# Fitting a helical minibinder to a PadR-like regulator

The target was a PadR-like family transcriptional regulator from Halobacteria, possibly one domain of it: MVNEDWQNSATDPVLRLLYEAGIAVSPGAITLNLQYQLERPPSRSTVTRAIEGLSDQGLITKMDPEKPYYTLTEEGEEYAEKNISV

The starting binder was a 93-residue minibinder: SEDTEEEIKEYKEKYKELLKRIDDLAKEIRKRLKDSNLSDEEIEKYKKKLKFVERLLFAAEMLKHLLKRPEFLEDVRALYKILSKKVQKAEKQ

Folding the sequences together gives this model.
Amino acid sequence: MVNEDWQNSATDPVLRLLYEAGIAVSPGAITLNLQYQLERPPSRSTVTRAIEGLSDQGLITKMDPEKPYYTLTEEGEEYAEKNISV
Amino acid sequence: SEDTEEEIKEYKEKYKELLKRIDDLAKEIRKRLKDSNLSDEEIEKYKKKLKFVERLLFAAEMLKHLLKRPEFLEDVRALYKILSKKVQKAEKQ
């Protein structure tokens, strides 16, 4: 469910994936893996916009500024624990 | 390319070995948790370690999917490197 202006339909799936994986993952790899996990996976562009929103909120960050691999910040892990629905 | 296909084949073998190591960790931890002589502190320590190992299994599933697609070879290299280090750390604990 999308409740905030910075969110879209991919926000929750991306957050869950990064939380469960516990490692940094590229946008392409995120998109691919959501295609295996979900019946109606988000498009790459929707995933990219979700990543931008999560990053703007300080919930995810690049592990290395020069490489496009994203991981949860401490705030992002707390957010995921409060807001991931079952 | 033939070089890319060979590297993917090598990572598929590395993946199989890594998955076995993760499975062995999970089995050992579950066996330890069935021991009736554990203190409450030991139980919580093993539960935390089991959760960590279960996240390694999730990451291994992602690696499996990436290995199916040659265009993700760079992601495979990066993920395997990180995952391998985390598995080694878990084995030392």
């Amino acid at each position: 469910m999308v409740n905030e202006d910075w969110q879209n339909s991919a926000t929750d799936p991306v957050l869950r994936l990064l939380y469960e994986a516990g490692i940094a993952v590229s946008p392409g790899a995120i998109t691919l893996n959501l295609q295996y996990q979900l019946e109606r996976p988000p498009s790459r562009s929707t995933v990219t916009r979700a990543i931008e929103g999560l990053s703007d909120q300080g919930l995810i960050t690049k592990m290395d500024p020069e490489k496009p691999y994203y991981t949860l910040t401490e705030e992002g892990e707390e957010y995921a624990e409060k807001n991931i629905s079952v | 390319s033939e070089d890319t296909e060979e590297e993917i084949k090598e990572y598929k073998e590395k993946y199989k070995e890594l998955l076995k190591r993760i499975d062995d960790l999970a089995k050992e931890i579950r066996k330890r948790l069935k021991d009736s002589n554990l203190s409450d502190e030991e139980i919580e320590k093993y539960k935390k370690k089991l959760k960590f190992v279960e996240r390694l299994l999730f990451a291994a599933e992602m690696l499996k999917h990436l290995l199916k697609r040659p265009e993700f070879l760079e992601d495979v290299r990066a993920l395997y490197k990180i995952l391998s280090k985390k598995v080694q750390k878990a084995e030392k604990q």

The site combined two target helices, one carrying Leu17 to Ala21 and the other Gly28 to Gln37, with the loop between them and the more distant Tyr69. The binder covered it with helix 2, helix 3 and their connecting loop. All structures and binding effects described here are computational predictions, not measurements.

Each trial made two swaps in the current lead, the best design up to that point, so individual effects could seldom be separated.

## The edges and center of the interface

In trial 1, the variant with Arg55→Ile and Phe72→Trp had far lower predicted affinity than the starting design. The binder's Arg55 had hydrogen-bonded to the backbone of target Tyr19, while Phe72 lay against target Gly28 and Leu32. The variant could not be placed reliably. Isoleucine's side chain cannot form that bond, and tryptophan may have been too bulky.

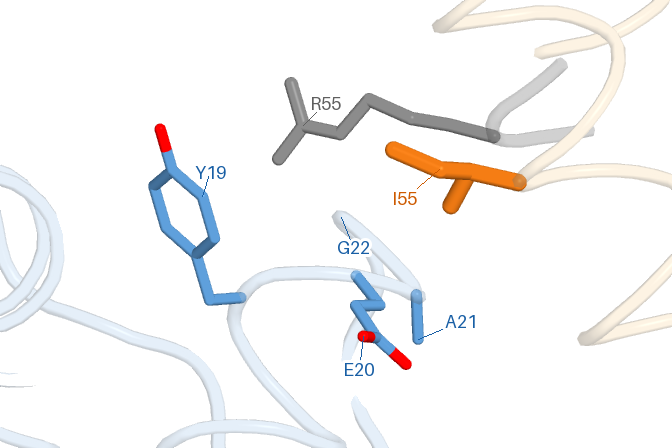
Arg55→Ile near target Tyr19 and Glu20, with the old side chain gray, the new one orange and target residues blue. Dashes in these pictures mark polar contacts in a single prediction; some don't hold up in repeat predictions, and the text doesn't count them.

Predicted affinity for trial 2, Met62→Tyr with Lys86→Gln, fell sharply, and no dependable pose emerged. Met62 had nestled among target Leu17, Ala21, Ile23 and Asn33, and Lys86 had rested on Ile23. A rigid ring may have fitted poorly where a flexible chain had been.

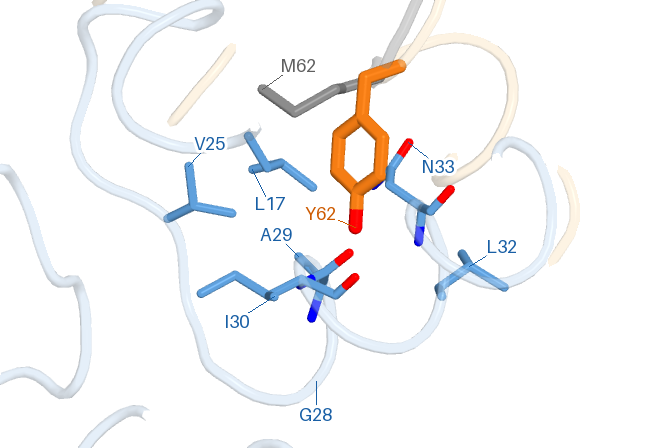
Met62→Tyr, laid onto the earlier pose, near target Leu17, Ala29 and Asn33.

Trial 3 paired Met62→Tyr with Ala78→Ser, and the modelled outcome was a steep decline. Ala78 had touched target Tyr69, but the new contacts were again uncertain. As the swap shared by both trials, Tyr62 was the likelier cause.

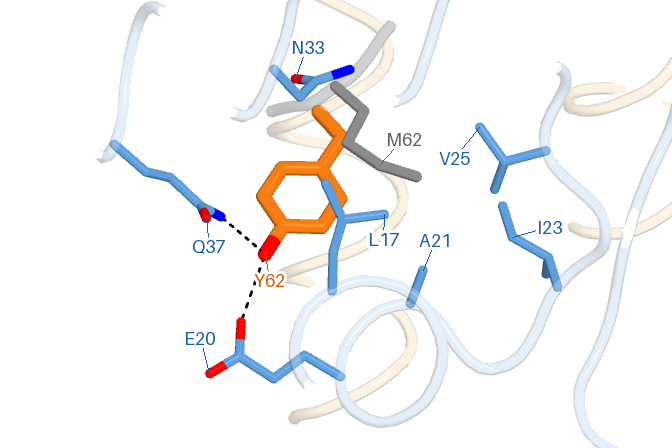
Met62→Tyr near target Leu17, Ile23 and Asn33.

## Helix 3 and the flanks of helix 2

Once Asp75→Leu and Ile82→Val were introduced in trial 4, the predicted interaction weakened. Leu75 traded a hydrogen bond to target Ser26 for contact with Ile23, which Val82 also still touched. Binder Arg55 exchanged its Tyr19 backbone bond for a salt bridge to target Glu20, and binder Phe58 came away from Leu17 and Ala21. The added nonpolar contact apparently did not repay these losses.

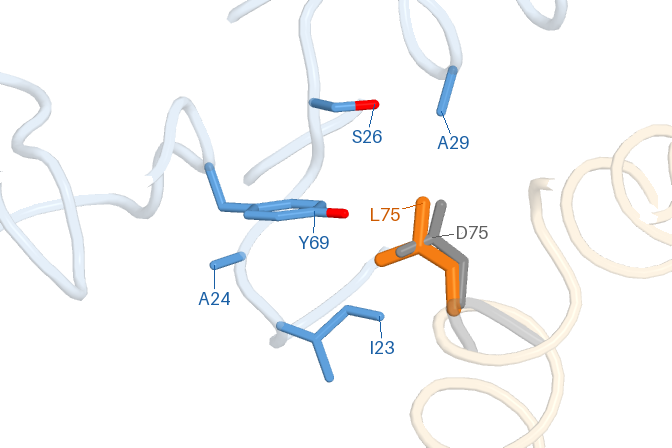
Asp75→Leu near target Ile23 and Ser26, with the old binder laid onto the new pose.

Trial 5's variant, Met62→Gln with Leu66→Ala, had much lower computed affinity than the current lead and no trustworthy pose. Glutamine brought a polar group to a largely nonpolar patch, and alanine probably could not replace Leu66 against target Ala29.

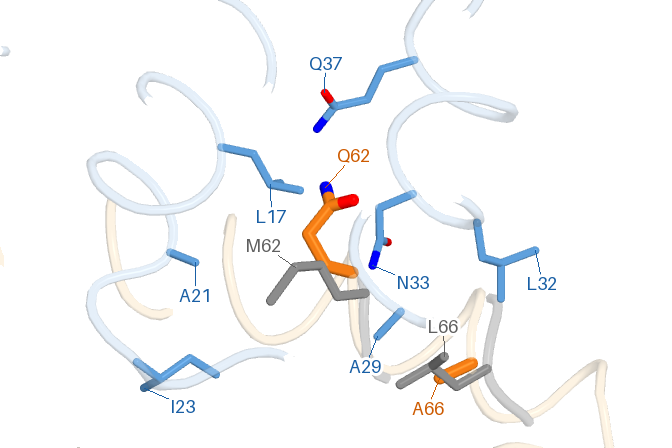
Met62→Gln and Leu66→Ala near target Leu17, Ala29 and Asn33.

Predicted affinity for Arg55→Ser with Asp75→Leu, trial 6, dropped a long way. The binder's position was unresolved. Serine was probably too short to reach the target's Tyr19 backbone and leucine could not bond to Ser26, so both polar anchors may have gone together.

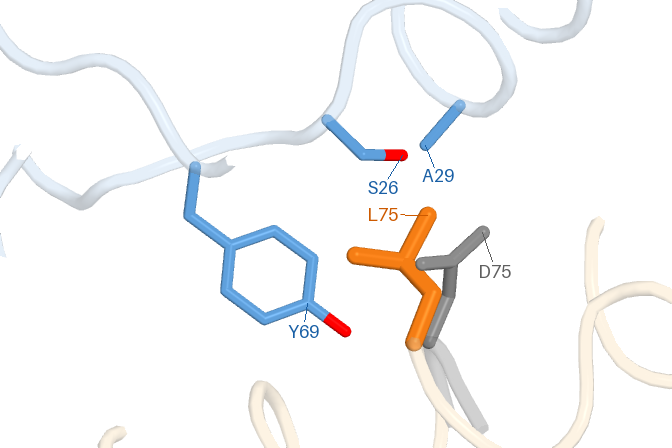
Asp75→Leu, laid onto the earlier pose, near target Ser26, Ala29 and Tyr69.

Trial 7 made the swaps Arg55→Gln and Asp75→Tyr, and predicted binding declined. Gln55 kept the bond to the target's Tyr19 backbone. Tyr75 gave up Ser26, bonded to the backbone of Ala24 and leaned on Ala29 and Tyr69, while binder Met62 lost Leu17. The ring may have gained its contacts by disturbing the central fit.

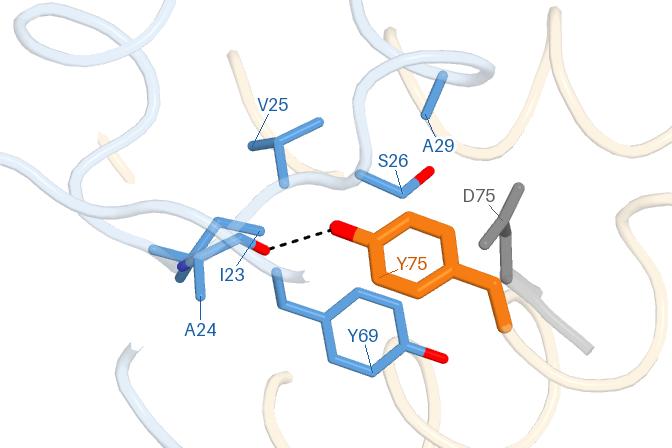
Asp75→Tyr near target Ala24, Ser26, Ala29 and Tyr69.

## Around binder Ala59 and Leu66

With Ala59→Val and Lys86→Ser in place for trial 8, the modelled interaction weakened. Ala59 had only grazed target Ala21, whereas valine pressed on both Ala21 and Ile23. However, Ser86 made no lasting contact, binder Phe58 lost target Gln37, and Met62 lost Ala21. Filling one gap seemed to loosen the neighbors.

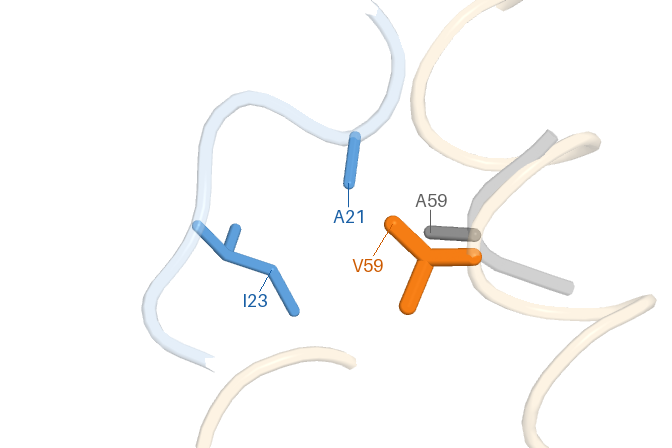
Ala59→Val beside target Ala21 and Ile23.

In trial 9, the Leu66→Phe and Glu74→Asp variant had far lower predicted affinity and no credible pose. Glu74 had scarcely reached target Tyr69, so suspicion fell more on the ring at 66, which may have crowded the helix at target Ala29.

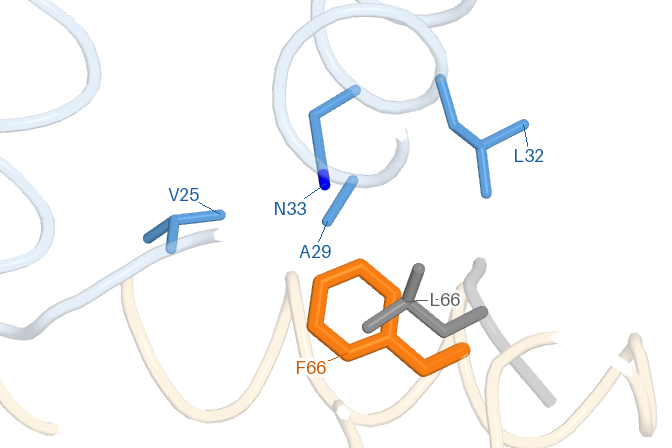
Leu66→Phe near target Ala29, Leu32 and Asn33.

Computed affinity for trial 10, Arg55→Gln with Leu66→Gly, went down steeply. Gln55 again held the target's Tyr19 backbone, but Gly66 lost Ala29 and only brushed Leu32. Glycine removes the side chain and tends to destabilize helices, making it the more plausible culprit.

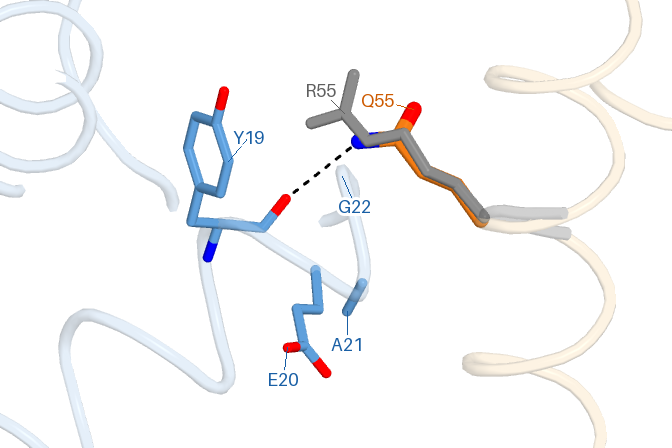
Arg55→Gln near target Tyr19 and Glu20.

Trial 11 brought in Ala59→Leu and Lys86→Asn, with little change in predicted binding. Leu59 reached target Ala21 and Ile23, while Asn86 lost steady contact. Binder Phe58 and Met62 both left Leu17, and Phe58 also left Gln37. The contacts did not explain why this fared better than trial 8. The starting design remained the current lead.

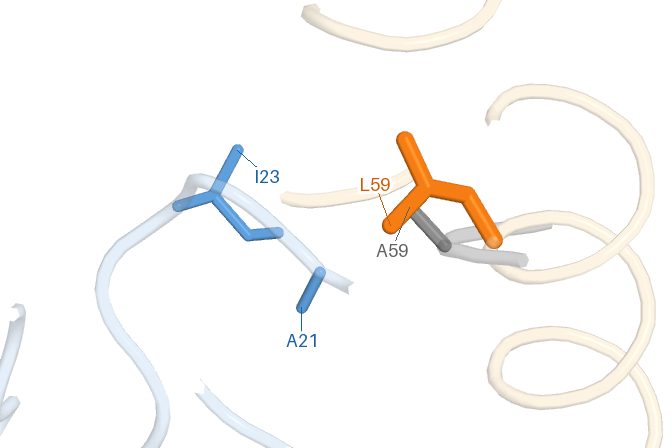
Ala59→Leu beside target Ala21 and Ile23.

## The middle of helix 2

Once Phe58→Tyr and Met62→Leu were introduced in trial 12, the predicted interaction strengthened greatly. Tyr58 kept the ring's contacts with target Leu17, Glu20 and Ala21, and added a hydrogen bond to Gln37. Leu62 stayed on Leu17 and Asn33 and gained a backbone hydrogen bond with Asn33. It gave up Ala21 and Ile23, but binder Ala59 now settled against them.

These modest changes in shape seemed to seat the helix more closely, though neither swap could be credited alone. Both were carried forward in the new current lead.

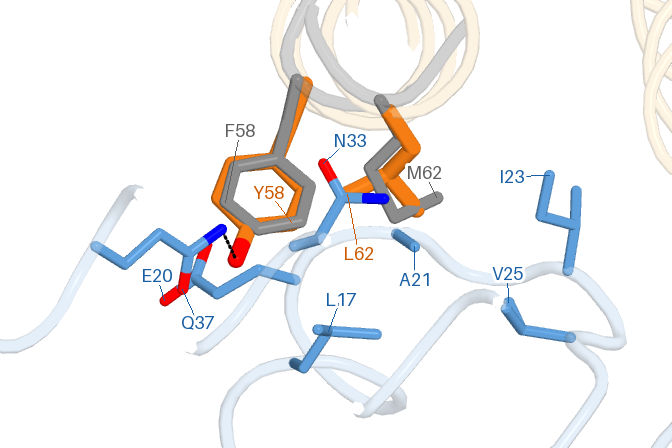
Phe58→Tyr and Met62→Leu near target Leu17, Ala21, Asn33 and Gln37.

Trial 13's variant, Tyr58→Leu with Glu74→Ile, had much lower predicted affinity than the current lead. Leu58 held only target Glu20, losing Leu17, Ala21 and the Gln37 bond, and Leu62's bond with Asn33 disappeared. Position 74 remained marginal, which pointed to the missing ring and hydroxyl.

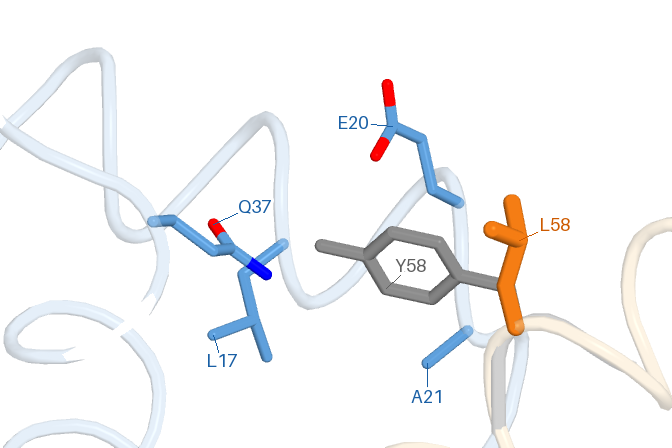
Tyr58→Leu near target Leu17, Glu20, Ala21 and Gln37.

Modelled affinity for Ala59→Phe with Ala78→Leu, trial 14, fell heavily. Phe59 kept target Ile23 but lost Ala21, while Leu78 added Met63 to its Tyr69 contact. Binder His65 and Asp75 also gained contacts, yet Leu62's bond with Asn33 broke. The ring at 59 may have wedged helix 2 out of position.

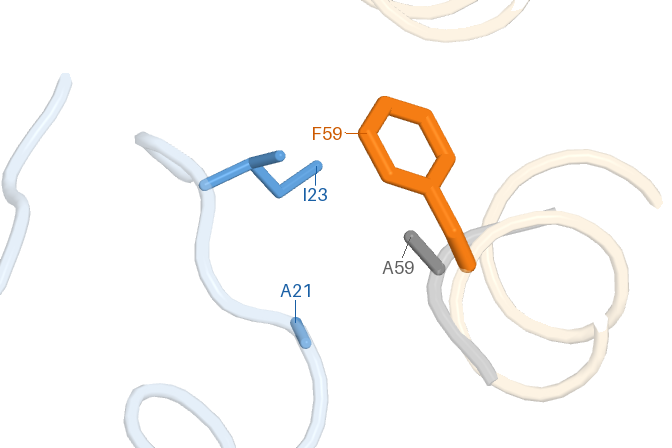
Ala59→Phe beside target Ala21 and Ile23.

## The connecting loop and helix 2

Trial 15 changed the binder by Leu66→Met and Phe72→Lys, and the predicted result was a large decline. Met66 still met target Ala29, but Lys72 kept only Leu32, uncovering Gly28. Binder His65 gained a hydrogen bond to Asn33 as Leu62 lost its own, and Ala59 left Ala21. Glycine exposes a flat patch of helix, which a ring probably covered better than lysine could.

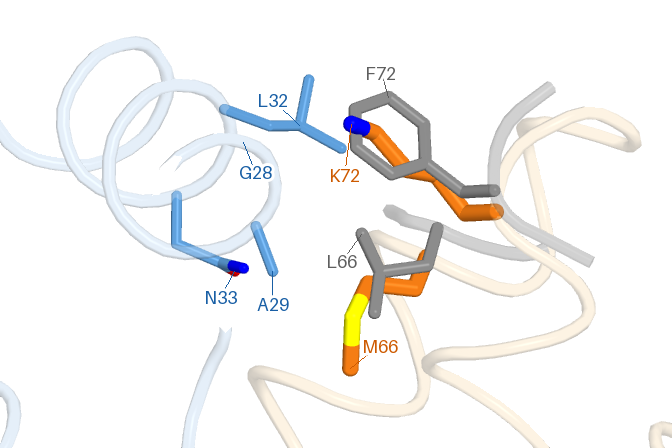
Leu66→Met and Phe72→Lys near target Gly28, Ala29 and Leu32.

After Lys68→Leu and Phe72→Leu went in for trial 16, the computed interaction weakened. Position 68 only skimmed target Tyr36 before and after. Leu72 lost Gly28 and hardly reached Leu32, and His65, Leu62 and Ala59 shifted their contacts as in trial 15. Nonpolar character alone seemed insufficient at 72.

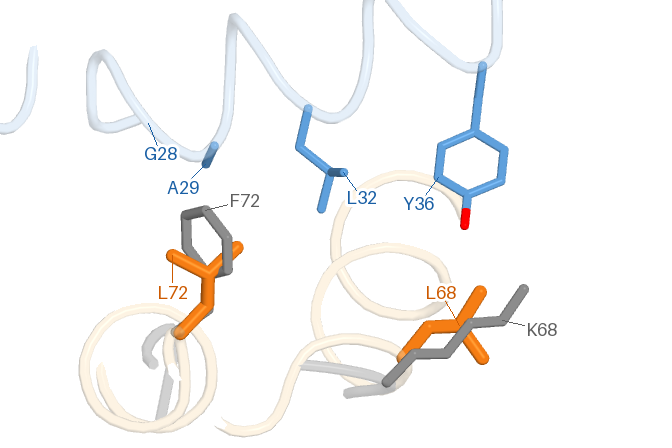
Lys68→Leu and Phe72→Leu near target Gly28, Leu32 and Tyr36.

In trial 17, the Tyr58→Lys and Leu62→Arg variant had far lower predicted affinity, with no reliable placement. Both original residues had covered target Leu17, and burying positive charges there would probably be costly, even with Glu20 nearby.

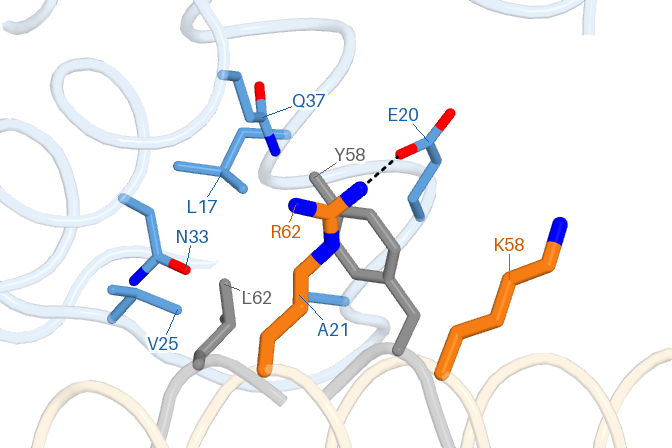
Tyr58→Lys and Leu62→Arg near target Leu17, Glu20 and Asn33.

## Around target Tyr69, Ile23 and Ala29

Predicted affinity for trial 18, Ala78→Phe with Ile82→Thr, went up. Where alanine had touched only target Tyr69, Phe78 also spanned Ala24 and Met63. The smaller Thr82 kept Ile23 and let go of Met63, perhaps making room for the ring. Binder His65 gained contact with Asn33 and Ala59 lost Ala21, while Leu62's hydrogen bond survived. Both swaps joined the current lead.

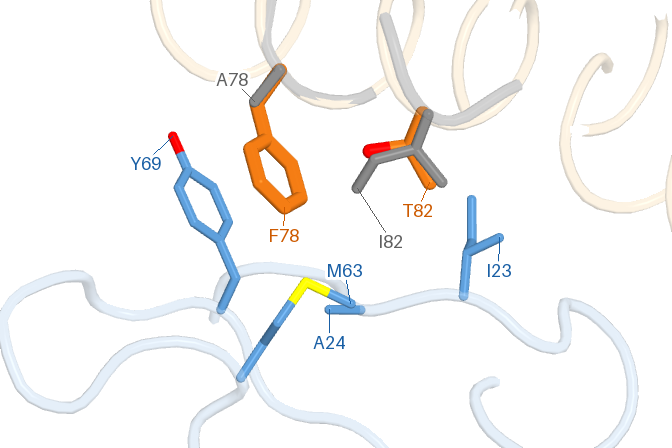
Ala78→Phe and Ile82→Thr near target Ile23, Ala24, Met63 and Tyr69.

Trial 19 introduced Ala59→Met and Leu66→Phe, and modelled binding declined severely. Ala59 had rested on target Ile23 and Leu66 on Ala29, and enlarging both left no convincing pose. As in trial 9, Phe66 may have been too large.

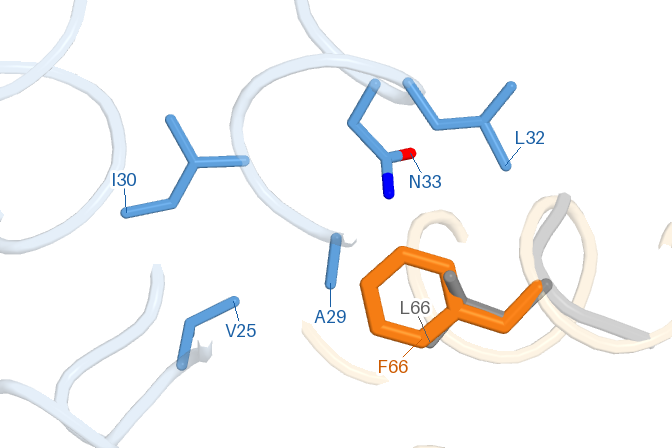
Leu66→Phe, laid onto the earlier pose, near target Ala29, Leu32 and Asn33.

## The interface as a whole

The best design came from trial 18 and carried Phe58→Tyr, Met62→Leu, Ala78→Phe and Ile82→Thr. It had a confidently modelled interface and was predicted to bind far better than the start.

Its sequence was: SEDTEEEIKEYKEKYKELLKRIDDLAKEIRKRLKDSNLSDEEIEKYKKKLKFVERLLYAAELLKHLLKRPEFLEDVRFLYKTLSKKVQKAEKQ

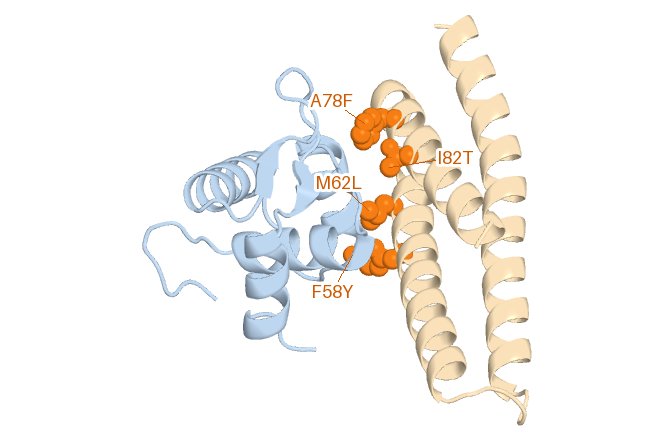
The final complex, with the target pale blue, the binder pale orange and side chains that differ from the start as orange spheres.

At the center, the predictions favored binder Tyr58, covering target Leu17 and bonding to Gln37, together with Leu62 against Leu17 and Asn33. They also favored leucine at 66 on target Ala29, and flat rings at 72, over Gly28 and Leu32, and at 78, across Ala24, Met63 and Tyr69. Binder Ala59, Leu79, Thr82 and Lys86 surrounded target Ile23, while His65 and Arg69 lined the second helix.

At the edges, they favored polar side chains: Asp75 bonding to target Ser26, and Arg55 bonding to the Tyr19 backbone and, in the final model, pairing with Glu77.

With the caution that swaps always came in pairs, the predictions argued against charge at 58 or 62, tyrosine or glutamine at 62, a ring at 59, and replacing Leu66, Phe72 or Asp75. Extra contacts tended not to help when they loosened helix 2's hold on target Leu17 and Asn33.